# Minibinder mutants against antibiotic biosynthesis monooxygenase

The target is antibiotic biosynthesis monooxygenase from Algimonas.

Target sequence: MYCIVYRFTLSQPSADTSARFIKTWSGITDYLKRECGALGSRLHQDDAGVFFAYAQWPSLAVFEASAEHDPKLDFVEMRLDWADLCEPSEVIFAGELLADLAGG

Starting binder: RRRRIRRAVRRLARLVKARIREEGLPPVSRAELVELIYEVAEENGEDDEEAILELIEIVLNVN

Co-folded model of the target and the binder:
């Protein structure tokens, strides 16, 4: 399992833009699960209002292949909506899951 | 540059929404998306190659 943590900073932080970002990121995650083999994500927000998404993929190869697919127009729309809301994203961690110690 | 990129992003979003309304949700080739980006850039008089590459990264890459 390959995992990536993204950091997102909204260009115009507000309750409205935060709600729109959560909806947009949720749609992107759902699309990636359906169309690209993603395993989903967990979206977090810190005390400063910065968002962090923990995203999971079956492997690095599956993640890399997703960047080469021919997207459907709804994905393109969501990417553009995301780009309007956020400063450029930042990958703060990427690596292989060695142990899943959260399962119960 | 950020203001021009956002303006282009909003322009692209409007064009994509219109196409969805007319054609639904077909898959789009990567080459077709690049052509659309250059078309929007030409309309805005955008000749900054770095800005065009950033738009391509936004639309075509997850990272």
């Amino acid at each position: 399992m390959y995992c990536i943590v993204y950091r997102f900073t909204l260009s115009q932080p507000s309750a409205d833009t935060s709600a729109r970002f959560i909806k947009t990121w949720s749609g992107i995650t759902d699309y990636l699960k359906r169309e690209c083999g993603a395993l989903g994500s967990r979206l977090h927000q810190d005390d400063a209002g910065v968002f962090f998404a923990y995203a999971q993929w079956p492997s690095l190869a599956v993640f890399e292949a997703s960047a080469e697919h021919d997207p459907k127009l709804d994905f393109v729309e969501m990417r553009l909506d995301w780009a309007d809301l956020c400063e450029p994203s930042e990958v703060i961690f990427a690596g292989e899951l060695l142990a899943d110690l959260a399962g119960g | 540059r950020r203001r021009r990129i956002r303006r282009a992003v909003r322009r692209l979003a409007r064009l994509v929404k219109a196409r969805i309304r007319e054609e639904g949700l077909p898959p789009v080739s990567r080459a077709e998306l690049v052509e659309l980006i250059y078309e929007v850039a030409e309309e805005n008089g955008e000749d900054d190659e770095e800005a065009i590459l950033e738009l391509i990264e936004i639309v075509l890459n997850v990272n």

All structures and binding outcomes here are computed predictions, not measurements.

## A31→E, N61→F

Against the starting binder, predicted binding favors this mutant, which becomes the parent sequence. N61 offers a backbone hydrogen bond to target R79, whereas F61 packs against target L32, F75 and R79. E31 lands near the like-charged target D70, so the aromatic packing is the likelier benefit.

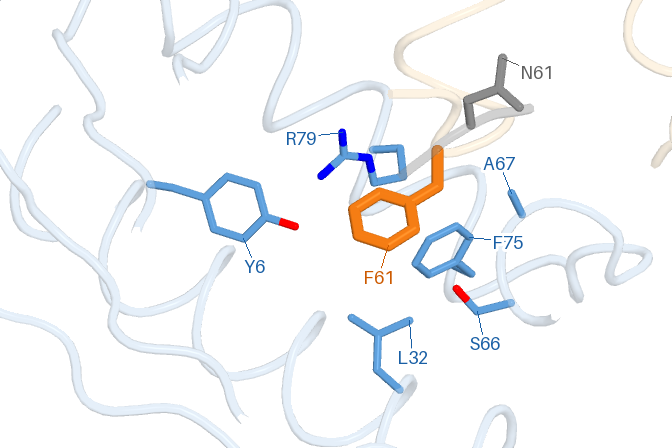
N61→F near target L32, F75 and R79, with the old side chain gray, the new one orange and target residues blue. Each close-up shows one of several predicted models, with close polar atoms joined by dashes; the discussion ignores those that don't recur across predictions.

## R6→K, V9→F, F61→W

This mutant is predicted to bind far more weakly than the parent sequence. F9 reaches target A83, and W61 adds a hydrogen bond to target S66. K6 keeps the salt bridge to target E87 but loses arginine's hydrogen bonds to S11 and the A83 and C86 backbone, a loss that may outweigh those gains.

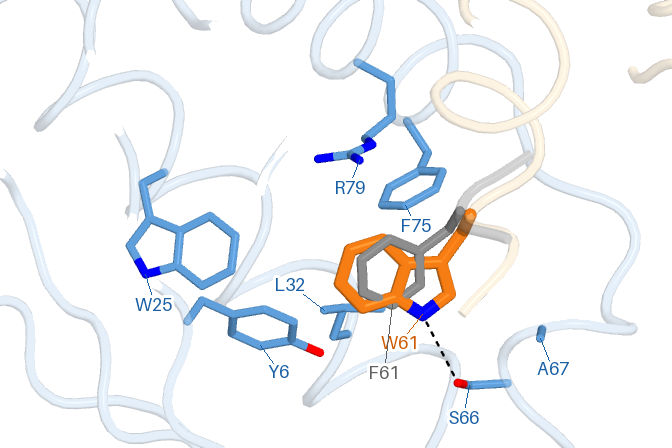
F61→W with target L32, S66, F75 and R79.

## R6→K, A13→E, V59→L

These swaps lower predicted affinity sharply, and the model cannot place the mutant reliably. Besides removing R6, they put a charge near target L80 and enlarge a side chain already packed against target V76 and L80. Any of these could be responsible.

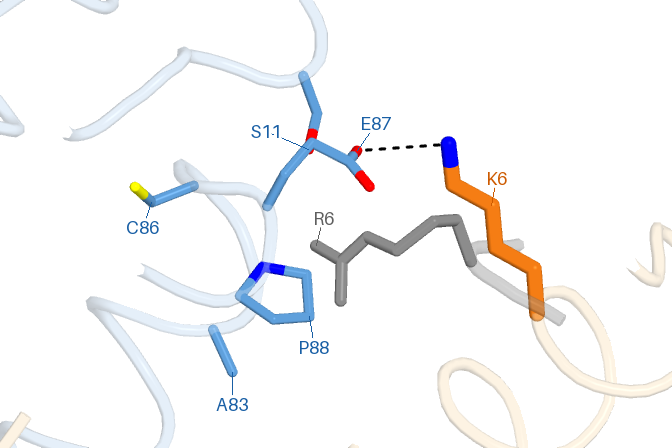
R6→K with target S11, A83, C86 and E87.

## R14→S, K17→Y

With this pair, modelled binding weakens greatly. S14 gives up the salt bridge to target D84. Y17 packs on target E77 and L80 but cannot replace lysine's salt bridge to D81. This acidic target helix appears to need positive partners.

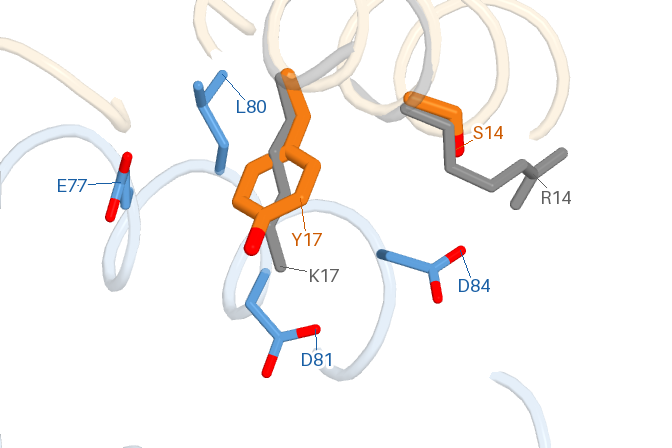
K17→Y and R14→S with target E77, L80, D81 and D84.

## V9→A, R10→L

Once these swaps are introduced, the predicted interaction becomes much weaker. Neither residue at position 9 makes a stable contact. R10 hydrogen-bonds to target Q12 and pairs with D84, while L10 merely packs on A83. Binder R6 also loses its bonds to target S11 and E87, suggesting that the arginines support each other.

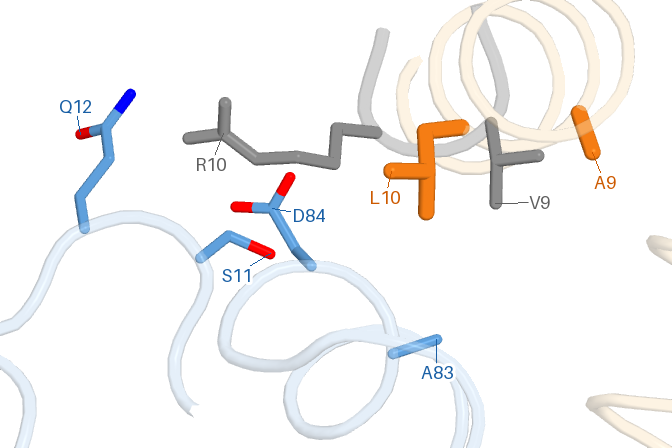
R10→L and V9→A with target S11, Q12, A83 and D84.

## L33→W, L60→W

In this mutant, predicted recognition of the target is poorer. W33 adds target L73 to the existing V76 contact, while position 60 stays peripheral. Binder R30 loses contact with target E68 and D70, perhaps because the added bulk shifts the binder's second helix.

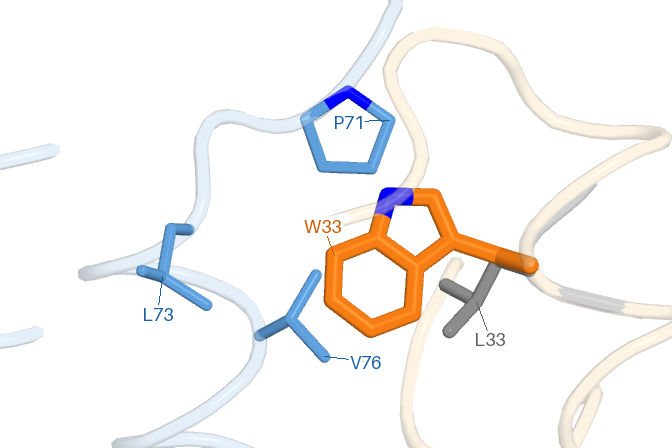
L33→W with target P71, L73 and V76.

## E54→T, I58→Y

The predicted advantage goes to the parent sequence. T54 loses a marginal contact with target P88. Y58 extends to target E87 and P88 and hydrogen-bonds to the C86 backbone, but binder R6 leaves P88 and F61 leaves target L32 and F75. The larger ring may gain contacts at its neighbors' expense.

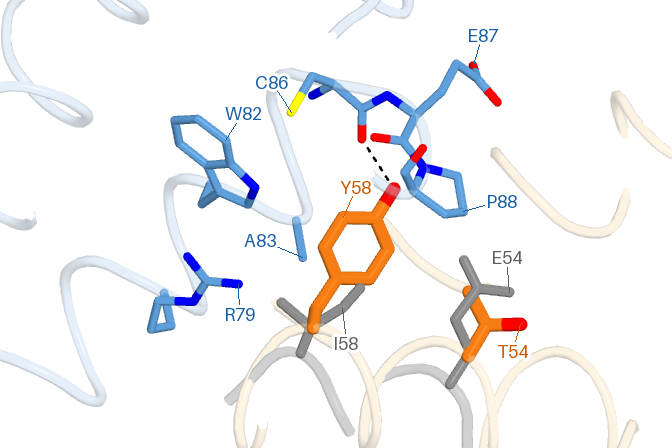
I58→Y and E54→T with target R79, W82, C86, E87 and P88.

## P26→K, I58→T, N63→R

Predicted binding is stronger, and this mutant becomes the parent sequence. K26 loosens the contact with target L73. T58 retains the backbone hydrogen bond to target R79 and packing on A83 but loses W82, and R63 only grazes the target. Binder V62 gains target L32 as F61 loses it and F75. These contacts do not explain the gain.

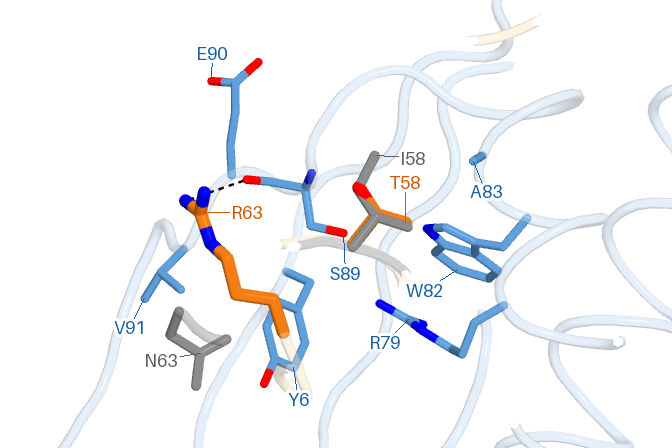
I58→T and N63→R with target Y6, R79, W82, A83 and S89.

## R6→H, L25→Q, L55→V

These swaps reduce expected affinity greatly. H6 still hydrogen-bonds to target S11 but loses the E87 salt bridge and the bonds to the A83 and C86 backbone. Positions 25 and 55 have only faint contacts to lose, pointing to the shorter, largely uncharged histidine as the probable cause.

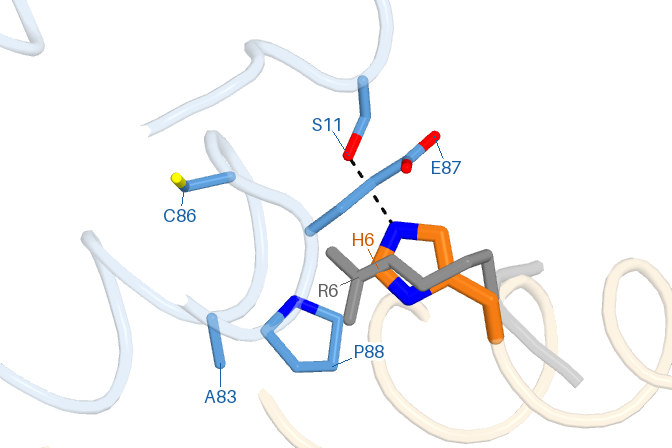
R6→H with target S11, A83, C86 and E87.

## A13→W, I20→W, L33→T

With these swaps, predicted binding falls steeply and no reliable complex emerges. In the parent sequence, A13 rests on target L80, I20 skims the same helix, and L33 packs on target V76. The tryptophans may crowd this surface, and threonine offers less hydrophobic cover.

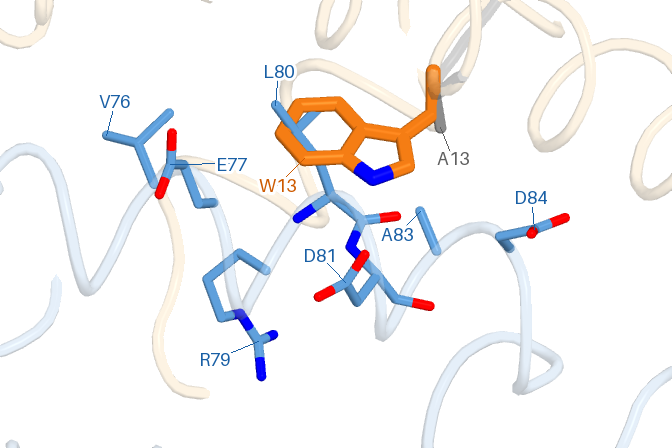
A13→W, with the mutant overlaid on the parent sequence's pose, near target L80, A83 and D84.

## R10→F, L25→A, P27→L

Once these swaps are made, the modelled interaction weakens. L27 gains target V76, while A25 loses a faint L73 contact. F10 packs on target D84 but forfeits the salt bridge and the hydrogen bond to Q12. Binder A13 and K17 also leave target L80, suggesting that the first helix sits less well without R10.

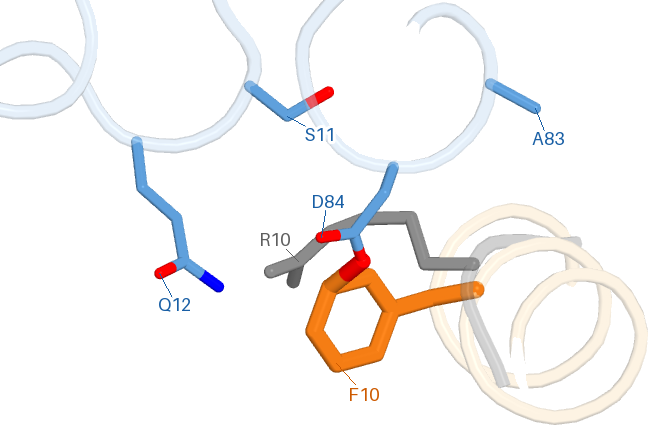
R10→F with target S11, Q12, A83 and D84.

## R6→F, P27→G, E54→L

This mutant is predicted to recognize the target far more poorly. G27 remains marginal, and L54 preserves packing on target P88. F6 lies against target E87 and P88 without any of arginine's polar bonds, and binder R10 loses its salt bridge to target D84. Packing seems a poor substitute for this polar network.

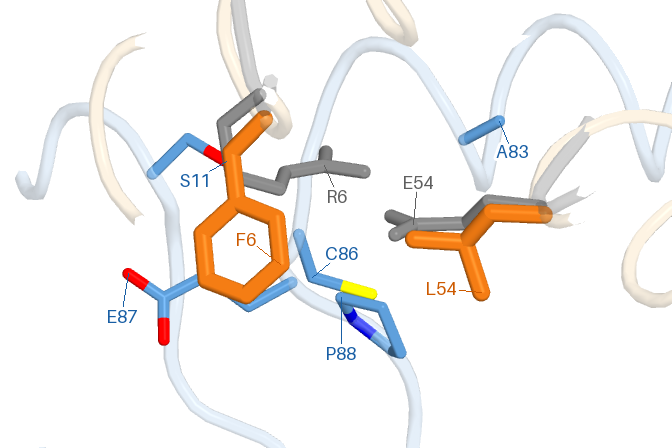
R6→F and E54→L with target S11, C86, E87 and P88.

## A13→I, V62→G

Predicted binding favors the parent sequence by a wide margin. G62 surrenders packing on target L32, A67 and F75. I13 spreads from target L80 onto A83 and D84, while binder R6 loses its bond to target C86 and R10 loses packing on Q12 and D84. The branched side chain may displace the arginines.

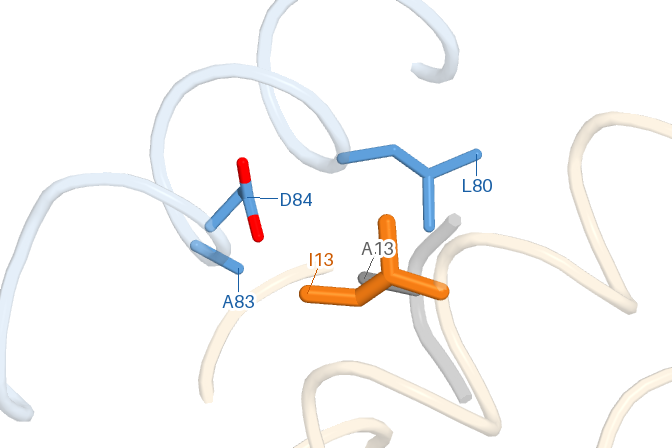
A13→I with target L80, A83 and D84.

## R6→W, E54→W, V62→H

Relative to the parent sequence, computed binding is much weaker. W54 keeps target P88, and H62 gains packing on target W57 and F63 and a hydrogen bond to S66. W6 packs on target E87 and P88 but loses arginine's hydrogen bonds and salt bridge, probably the larger effect.

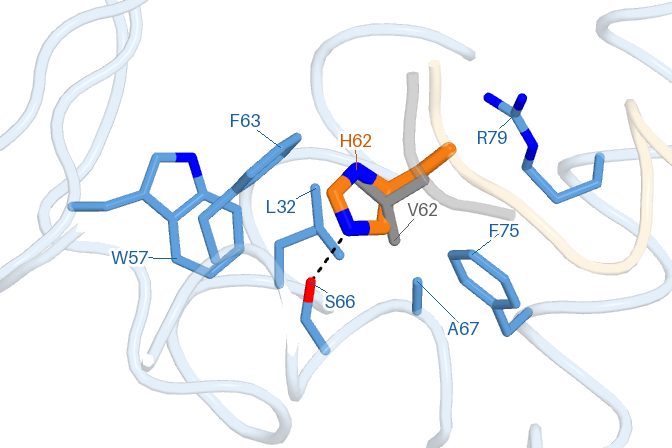
V62→H with target L32, W57, F63, S66 and F75.

## P27→S, L33→V, V62→G

These swaps raise predicted affinity, and the mutant becomes the parent sequence. S27 stays peripheral, V33 keeps target V76, and G62 again sheds valine's packing. Binder I20 and V28 now engage target L73, and R30 reaches P71, so smaller residues may permit a closer fit. Glycine's tolerance here makes A13→I the likelier cause of the earlier loss.

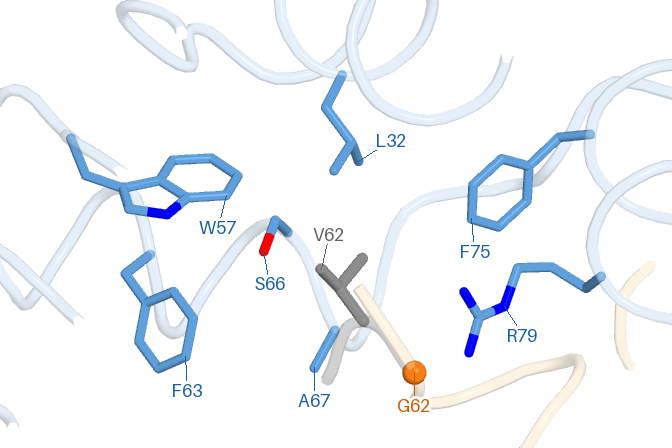
V62→G with target L32, A67, F75 and R79.

## L55→M, L60→V

With this pair, predicted binding weakens, and the parent sequence is retained. M55 only brushes target L80, where leucine packs, and V60 remains marginal. Binder V59 loses target V76, and E31 approaches the like-charged target D70. These conservative swaps may alter how the binder's third helix sits.

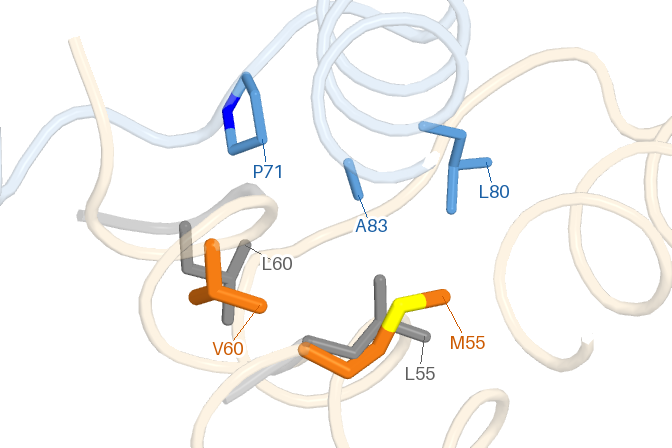
L55→M and L60→V with target P71, L80 and A83.

## Final design and target preferences

The best design carries P26→K, P27→S, A31→E, L33→V, I58→T, N61→F, V62→G and N63→R. It has a confidently modelled interface and is predicted to bind far better than the starting binder.

Final binder: RRRRIRRAVRRLARLVKARIREEGLKSVSREEVVELIYEVAEENGEDDEEAILELIETVLFGR

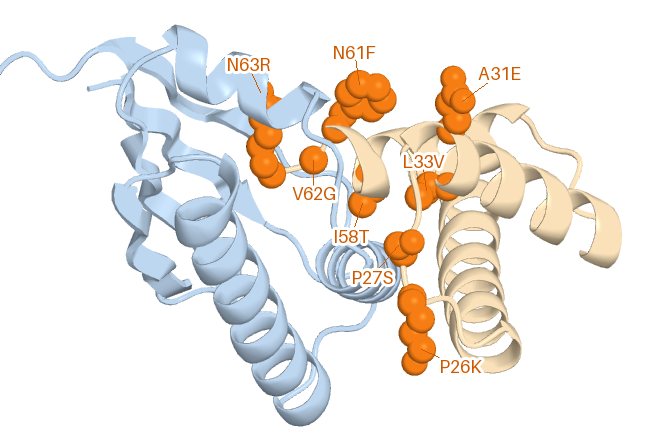
The final complex, with the target pale blue, the binder pale orange and side chains that differ from the start as orange spheres.

Every mutant combines swaps, so preferences at single positions are inferences. The predictions favor positive side chains along the binder's first helix: R2 and R6 for target E87, R10 and R14 for D84, K17 for D81, and R21 for E77. Arginine appears especially suitable at positions 6 and 10, where it supplies both charge and hydrogen bonds to the target backbone.

Target L73, V76 and L80 favor modest aliphatic partners, here binder A13, V16, I20, V28, V33, L55 and V59. Binder R30 and T58 add hydrogen bonds involving backbone atoms. At the binder's C-terminus, F61 ends up without a steady contact, while R63 packs on target L32, F63, S66 and A67, possibly using room left by G62.

The predictions argue against replacing R6 or R10, removing the charges at positions 14 and 17 together, or enlarging A13. Extra aromatic bulk at positions 33 and 58 also accompanies weaker modelled binding, even when it adds contacts.